The target is a bacterial polymerase beta nucleotidyltransferase domain-containing protein.

Target sequence: MISDTEREAIIQCARKFGASRVYLFGSCTQKERGYHDIDIAVEGIPPHRFFKFYAEVMRQLNQPVDVIDLSEQNPLAQLVKERGIVIYG

Starting antibody Fv, numbered sequentially along each chain: VH: EVQLVESGGGLVRPGRSLRLSCTVSGFTFSLYRMSWVRQAPGKGLEWISFIRPTALGGTKEYAASVKGRFTISRDDSKNIAYLQMNSLKTEDTAVYYCTRLQTSSFSPDSRALMAVWGQGTTVTVSS VL: DIQMTQSPSSLSASVGDRVTITCRTSQDTDYLTAWYQQKPGKAPKLLIFDDEYLMTGVPSRFSGSGSGTVFTLTISSLQPEDFAAYYCQQDDGYRFTFGQGTRLEIK

The predicted pose of the binder on its target:
Amino acid sequence: MISDTEREAIIQCARKFGASRVYLFGSCTQKERGYHDIDIAVEGIPPHRFFKFYAEVMRQLNQPVDVIDLSEQNPLAQLVKERGIVIYG
Amino acid sequence: EVQLVESGGGLVRPGRSLRLSCTVSGFTFSLYRMSWVRQAPGKGLEWISFIRPTALGGTKEYAASVKGRFTISRDDSKNIAYLQMNSLKTEDTAVYYCTRLQTSSFSPDSRALMAVWGQGTTVTVSS
Amino acid sequence: DIQMTQSPSSLSASVGDRVTITCRTSQDTDYLTAWYQQKPGKAPKLLIFDDEYLMTGVPSRFSGSGSGTVFTLTISSLQPEDFAAYYCQQDDGYRFTFGQGTRLEIK
């Protein structure tokens, strides 16, 4: 599970970029020993701002991060929403 | 941890075929666009092909240099991407890298970054 | 199709030097540039995306900038681990194009 500091940083970035919802998924959602990557999914950020958001999240976190955009309705977005934990929105 | 491991490289004669595999772990493979990039000895990087997620239609794009000869595919149940290389030429000699793409959206025309790379597998095409 | 030309093709420099690598596109595309580092025998590593943003773990001595048809990668104070090949790259959503590469060697 990610730290409170990491969670707060992600939430701050989400607010700054106007995201409507953020999910945490993958290995960092589990209580087991540590994790190497932070996987987040986000709704509400337009494509032209997405890499700026990605860059800001990476700047705030000291761990490798993957970010997936879920703004379009499709079966892939639904799969991520079913597996993820909402941390914002 | 995220890992991409290429396999299937080797020595083959011109005109023959070879299939490369990229076995992935540490991430949800079905969410990601996957790509192949090659590098001939002493040369630069050349993008070859990518394949979009199956749930988004699994559409494929190819560089002109390989179109019609190479086919990219994926098996999400096995976490493997493939590159089928037919009608091989000596100029296809290269290290072949598998990459996972970071995209800015799920749109087909989304820009993409080659954020994660495998170690590569060597293909030598010689008579 | 976009053509990308890097200059110089090779460069010798000393530790502590400031170096600049340039990538020129054949036309003004509005596309953004990524930069990759590759050490001998290793896979490339993404350093910079969207002209200027650093990937996680990339030291702040690396910077990128550019507009129009000219894009640059700058290393402000060269370190021993920076001697490598560097590639610029753009994509249009359907195809990727790399520059031909710049080899940065220790003087």

All structures and effects described here are computational predictions, and none has been confirmed by experiment.

The first variant is heavy F106L/R111P, both in CDR-H3. Heavy Phe106 rests against target Ile68, Leu70 and Leu76, and heavy Arg111 against target Phe51. The pair is predicted to be neutral, so the starting design remains the current lead. Leucine keeps the same hydrophobic partners and adds target Ala77, while proline only grazes target Phe51, and heavy Glu1 loses target His36. Neither the aromatic ring nor the arginine contact appears essential.

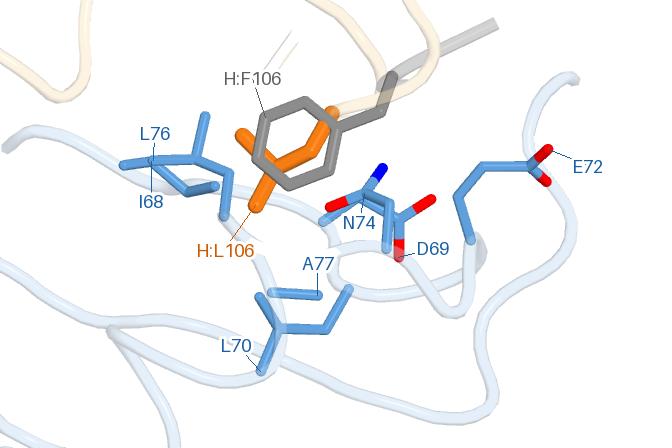
Heavy F106L near target Ile68, Leu70 and Leu76, with the old side chain gray, the new one orange and target residues blue. Here and below, any dashes link polar atoms that lie close in one sampled model; the text goes by what most predictions agree on, which may be fewer bonds.

Heavy L31M/R100Y changes Leu31 in CDR-H1, which touches target Phe25, Leu76 and Val80, and Arg100 in CDR-H3, which forms a salt bridge with target Asp66. This variant is expected to reduce affinity sharply and is dropped. It yields no reliable pose. Tyrosine cannot replace the arginine's charge, and flexible methionine may fit the hydrophobic patch less well, but the two effects cannot be separated.

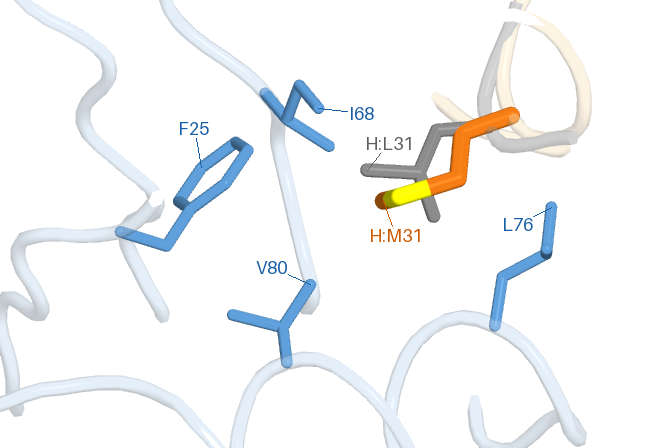
Heavy L31M among target Phe25, Ile68, Leu76 and Val80.

Next, heavy L113F is combined with light F49Y. Heavy Leu113 in CDR-H3 contacts target Phe51, while light Phe49, a framework residue, lies across target Phe51, Tyr54, Ala55 and Met58. The calculation strongly disfavors the combination, and the lead is unchanged. The binder cannot be placed with confidence. Both substitutions add bulk around target Phe51, so crowding is plausible, as is a cost for burying the tyrosine hydroxyl.

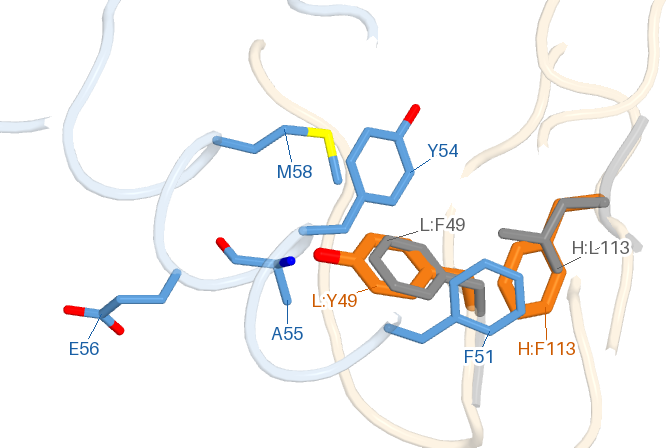
Light F49Y and heavy L113F, laid onto the earlier design's pose, beside target Phe51, Tyr54, Ala55 and Met58.

Heavy F106L returns alongside light F49L/D50R. Heavy Phe106 covers the patch around target Leu76, light Phe49 covers the target helix from Phe51 to Met58, and light Asp50 in CDR-L2 touches target Phe51. Binding is predicted to weaken greatly, and nothing is kept. Without a dependable pose the cause is uncertain: leucine may cover the helix less fully than light Phe49, or arginine may be repelled by nearby target Lys52.

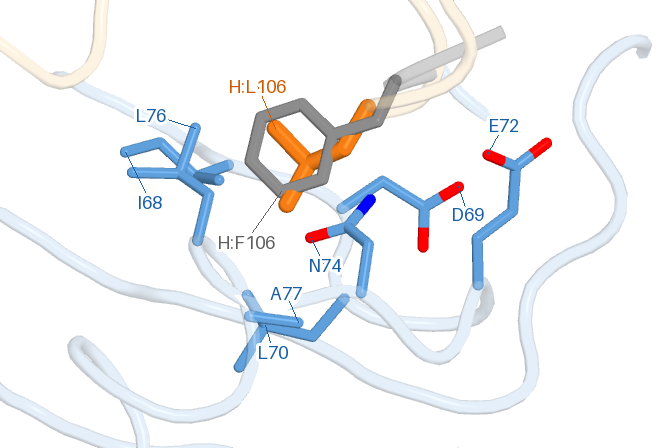
Heavy F106L, one of this variant's substitutions, near target Ile68, Leu70 and Leu76.

Heavy F106L is then made alone, replacing the ring that meets target Ile68, Leu70 and Leu76. It is predicted to be neutral and is not adopted. Leucine still reaches target Ile68 and Leu76, which seems sufficient. This points to the light substitutions as the likely source of the preceding loss.

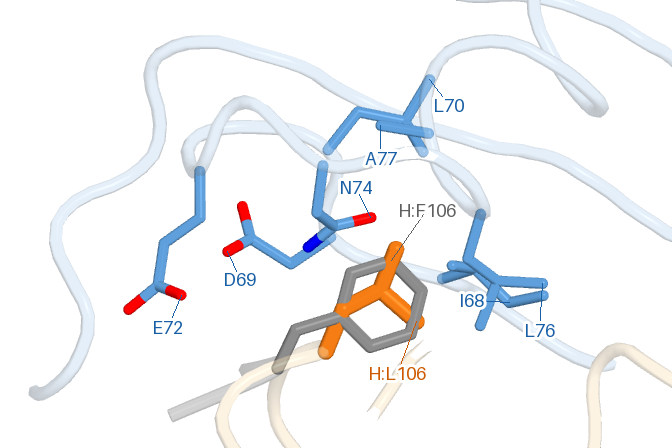
Heavy F106L with target Ile68, Leu70, Leu76 and Ala77.

Light F49I/L54Y alters Phe49, with its contacts to target Phe51, Tyr54, Ala55 and Met58, and Leu54 in CDR-L2, which hardly reaches target Met58. The pair is predicted to be deleterious and is set aside. Its pose is too uncertain to read. A beta-branched isoleucine may be a poor stand-in for a flat ring, although the new tyrosine could also be responsible.

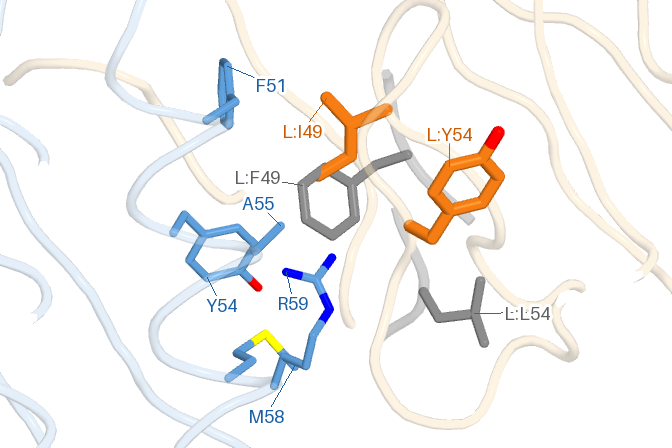
Light F49I/L54Y beside target Phe51, Tyr54, Ala55, Met58 and Arg59.

Light Y53V replaces a CDR-L2 tyrosine that leans on target Lys52 and Ala55. The substitution is expected to reduce affinity, so tyrosine stays. No trustworthy pose emerges, but valine may simply be too short to reach along the helix.

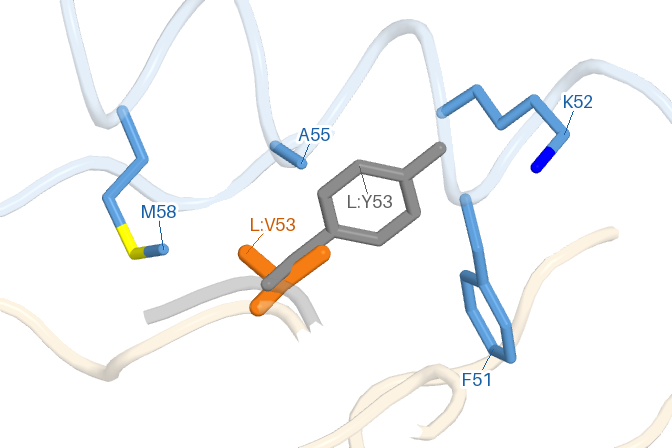
Light Y53V near target Phe51, Lys52, Ala55 and Met58.

Heavy S104F/L113I comes with light T56F. In CDR-H3, heavy Ser104 touches target Phe50 and Phe51, and heavy Leu113 touches target Phe51. Light Thr56 in CDR-L2 only brushes target Met58, Gln63 and Pro64. This variant is predicted to strengthen binding and becomes the current lead.

Light Phe56 now settles against target Met58, Asn62, Gln63 and Pro64. Heavy Phe104 adds target Tyr54 and a backbone-to-backbone hydrogen bond with target Asp69, while heavy Ile113 has no consistent contact. Elsewhere, heavy Gln102 gains target Asp66, heavy Phe106 gains a backbone hydrogen bond to target Asn74, and light Phe49 loses target Ala55. Greater buried surface may explain the gain, but no single substitution can be credited.

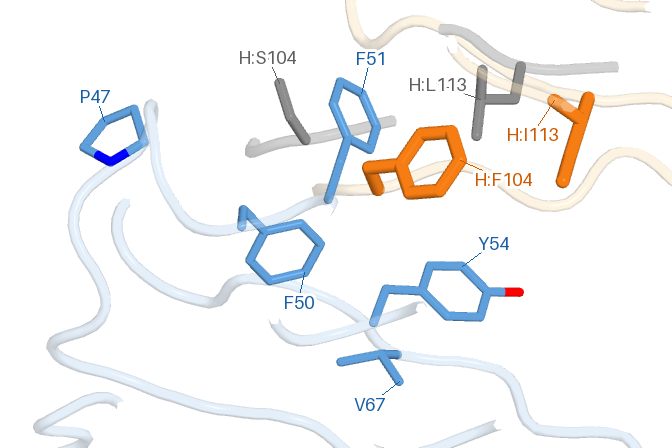
Heavy S104F/L113I with target Pro47, Phe50, Phe51, Tyr54 and Val67.

Heavy F104S/F106G removes two rings from CDR-H3 of this lead. Heavy Phe104 contacts target Phe50, Phe51 and Tyr54 and bonds to Asp69. Heavy Phe106 contacts target Ile68, Leu70, Leu76, Ala77 and Val80 and bonds to Asn74. The pair is favored by the calculation and is carried forward.

The pose shifts. The restored heavy Ser104 touches target Phe50 and Phe51, and heavy Gly106 makes a backbone hydrogen bond to target Asp69. Heavy Leu31, Tyr32 and Ala55 gain target Leu79, Ile68 and Pro75, respectively. In exchange, heavy Tyr32 loses a hydrogen bond to target Asp66, and heavy Pro53 and Leu56 lose target Leu76 and Asn74. A slimmer, more flexible loop probably lets the neighboring loops seat differently.

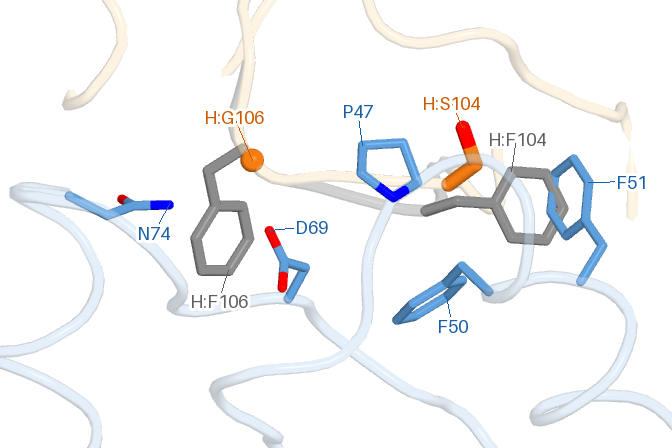
Heavy F104S/F106G, with the old binder laid onto the new pose, near target Phe50, Phe51, Asp69 and Asn74.

Heavy S105G trims the intervening serine, which touches target Pro47. It is expected to enhance affinity, and this variant takes over as the current lead. Heavy Gly105 now makes the backbone hydrogen bond to target Asp69 in place of heavy Gly106. Heavy Thr28, Pro53 and Leu56 pick up target Arg83, Leu76 and Pro75, respectively, while heavy Ala55 loses target Leu76. Adjacent glycines likely permit a turn that presents the backbone to this acidic stretch.

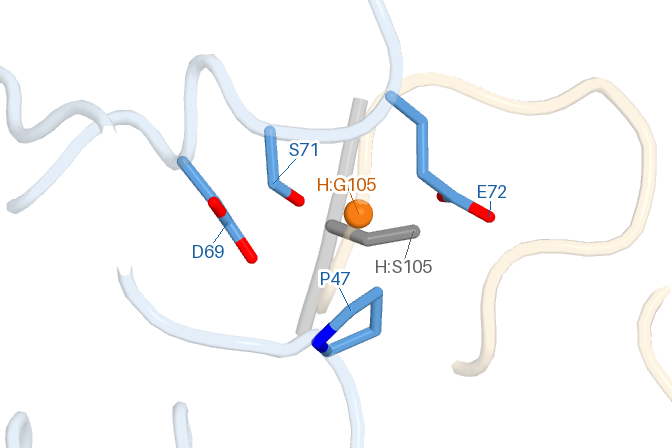
Heavy S105G beside target Pro47, Asp69, Ser71 and Glu72.

Heavy Y32E is joined by light L32F/F56L. Heavy Tyr32 in CDR-H1 sits against target Ile68, light Leu32 in CDR-L1 skims target Phe51, and light Phe56 meets target Asn62, Gln63 and Pro64. Together they are predicted to weaken binding and are not retained. Light Phe32 engages target Phe51 and light Leu56 adds target Met58, but heavy Glu32 scarcely reaches target Ile68, and heavy Gly106 loses a backbone hydrogen bond to target Glu72. A carboxylate may be ill suited to a target strand where Ile68 lies between Asp66 and Asp69.

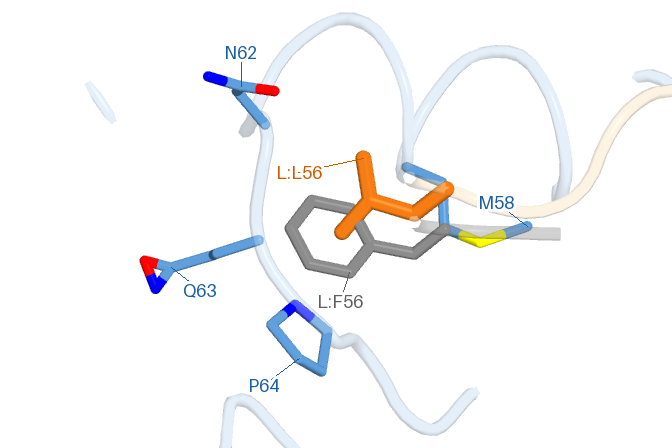
Light F56L, one of this variant's substitutions, with target Met58, Asn62, Gln63 and Pro64.

Light Y53M exchanges the tyrosine that now contacts target Phe51, Lys52 and Ala55. Predicted affinity is essentially unchanged, and the lead stands. Methionine keeps only target Ala55, but light Asp50 gains a salt bridge with target Lys52, and target Met58 trades light Phe49 for light Phe56. The salt bridge may offset the lost packing, and methionine's length may explain why it is tolerated where valine, in an earlier background, is not.

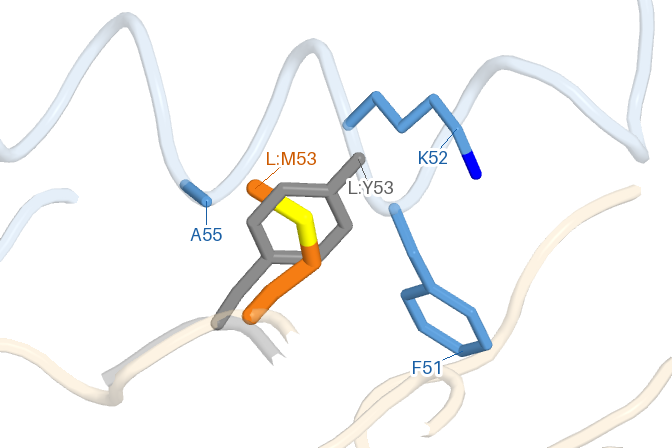
Light Y53M near target Phe51, Lys52 and Ala55.

In heavy P53K/S107I, the outgoing CDR-H2 proline touches target Leu76, and the CDR-H3 serine hydrogen bonds to target Glu72 through both backbone and side chain. The variant is disfavored by the calculation and discarded. Lysine still meets target Leu76, but isoleucine merely rests against target Glu72. Heavy Ser104 loses its hydrogen bond to the target Pro47 backbone, heavy Thr28 loses target Arg83, and heavy Leu56 moves from target Pro75 to Gln73. The missing hydrogen bonds are a likely cost, though losing proline's rigidity may also matter.

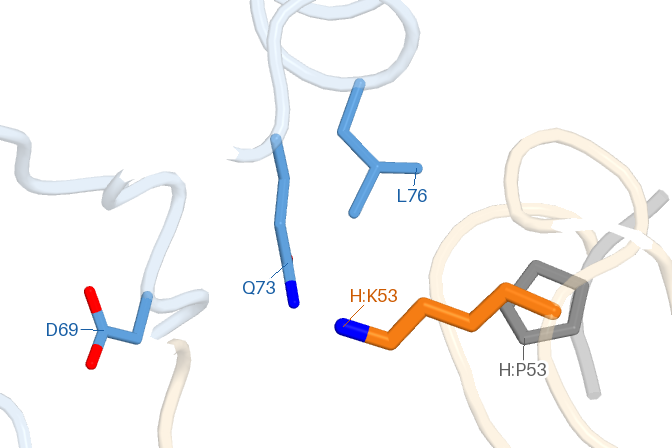
Heavy P53K with target Asp69, Gln73 and Leu76.

Light F56K puts a charge in place of the ring lying on target Asn62, Gln63 and Pro64. The effect is predicted to be neutral, and phenylalanine stays. Lysine contacts target Met58 and Asn62 and hydrogen bonds to the backbone of target Met58 and Leu61. These bonds near the helix end appear to compensate for the ring.

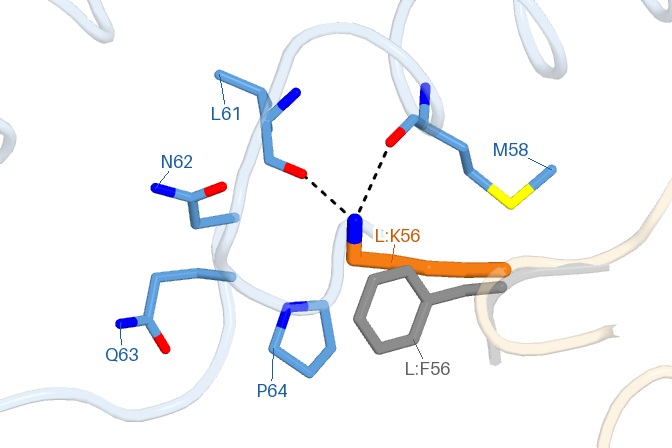
Light F56K beside target Met58, Leu61, Asn62, Gln63 and Pro64.

Light F56L alone replaces the same ring at target Asn62, Gln63 and Pro64. The calculation shows no clear preference, leaving the lead as it is. Leucine keeps those contacts and adds target Met58, so aromaticity seems unnecessary here. The loss in the earlier variant containing light F56L therefore probably comes from heavy Y32E, light L32F or both.

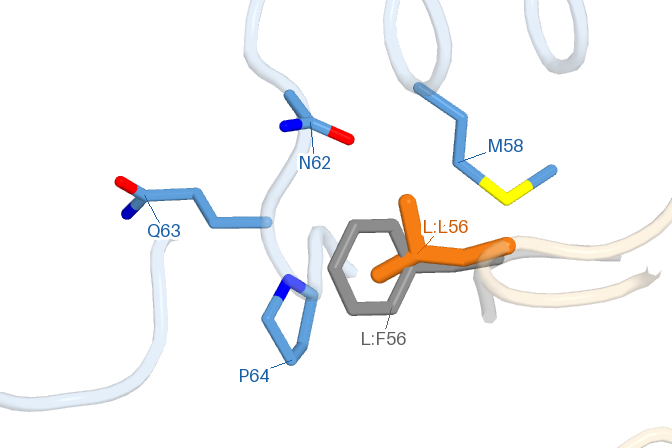
Light F56L with target Met58, Asn62, Gln63 and Pro64.

The best design overall carries heavy S105G/F106G/L113I and light T56F. It is predicted to bind far more strongly than the starting design, and its interface is modelled with confidence.

Final sequence: VH: EVQLVESGGGLVRPGRSLRLSCTVSGFTFSLYRMSWVRQAPGKGLEWISFIRPTALGGTKEYAASVKGRFTISRDDSKNIAYLQMNSLKTEDTAVYYCTRLQTSGGSPDSRAIMAVWGQGTTVTVSS VL: DIQMTQSPSSLSASVGDRVTITCRTSQDTDYLTAWYQQKPGKAPKLLIFDDEYLMFGVPSRFSGSGSGTVFTLTISSLQPEDFAAYYCQQDDGYRFTFGQGTRLEIK

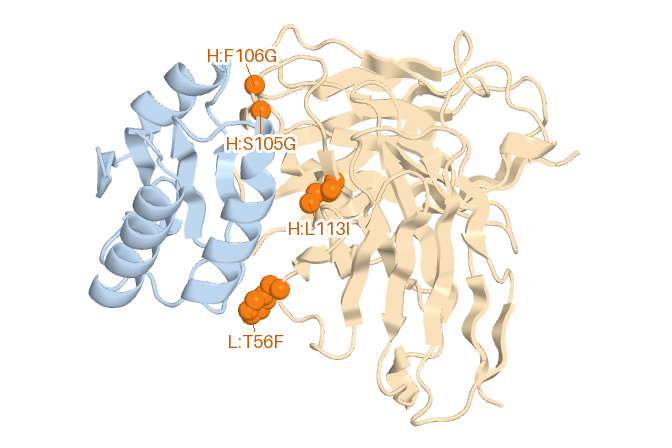
The final complex, with the target pale blue, the binder pale orange and side chains that differ from the start shown as orange spheres.

Against this target, the predictions favor hydrophobic cover on two helical patches, with polar contacts between them. Light Phe49, Tyr53 and Met55 and heavy Ile113 cover the target helix from Phe51 to Met58. Light position 53 accepts tyrosine or methionine, while light position 56, near target Asn62, does about equally well with phenylalanine, leucine or lysine. On the other patch, nonpolar heavy Leu31, Pro53, Ala55 and Leu56 cover target Pro75, Leu76, Leu79 and Val80, with heavy Tyr32 nearby on target Ile68.

Between the patches, heavy Arg100 pairs with target Asp66, and heavy Gln102 bonds to the backbone of target Val67. The calculation prefers small residues at heavy positions 104 to 107, where serines and glycines offer hydrogen bonds to target Pro47, Asp69 and Glu72.

The predictions argue against valine at light position 53. They also suggest caution about replacing light Phe49 or heavy Arg100, putting an acid at heavy position 32, or removing the heavy Ser107 hydroxyl, although each of these warnings rests on variants with more than one substitution.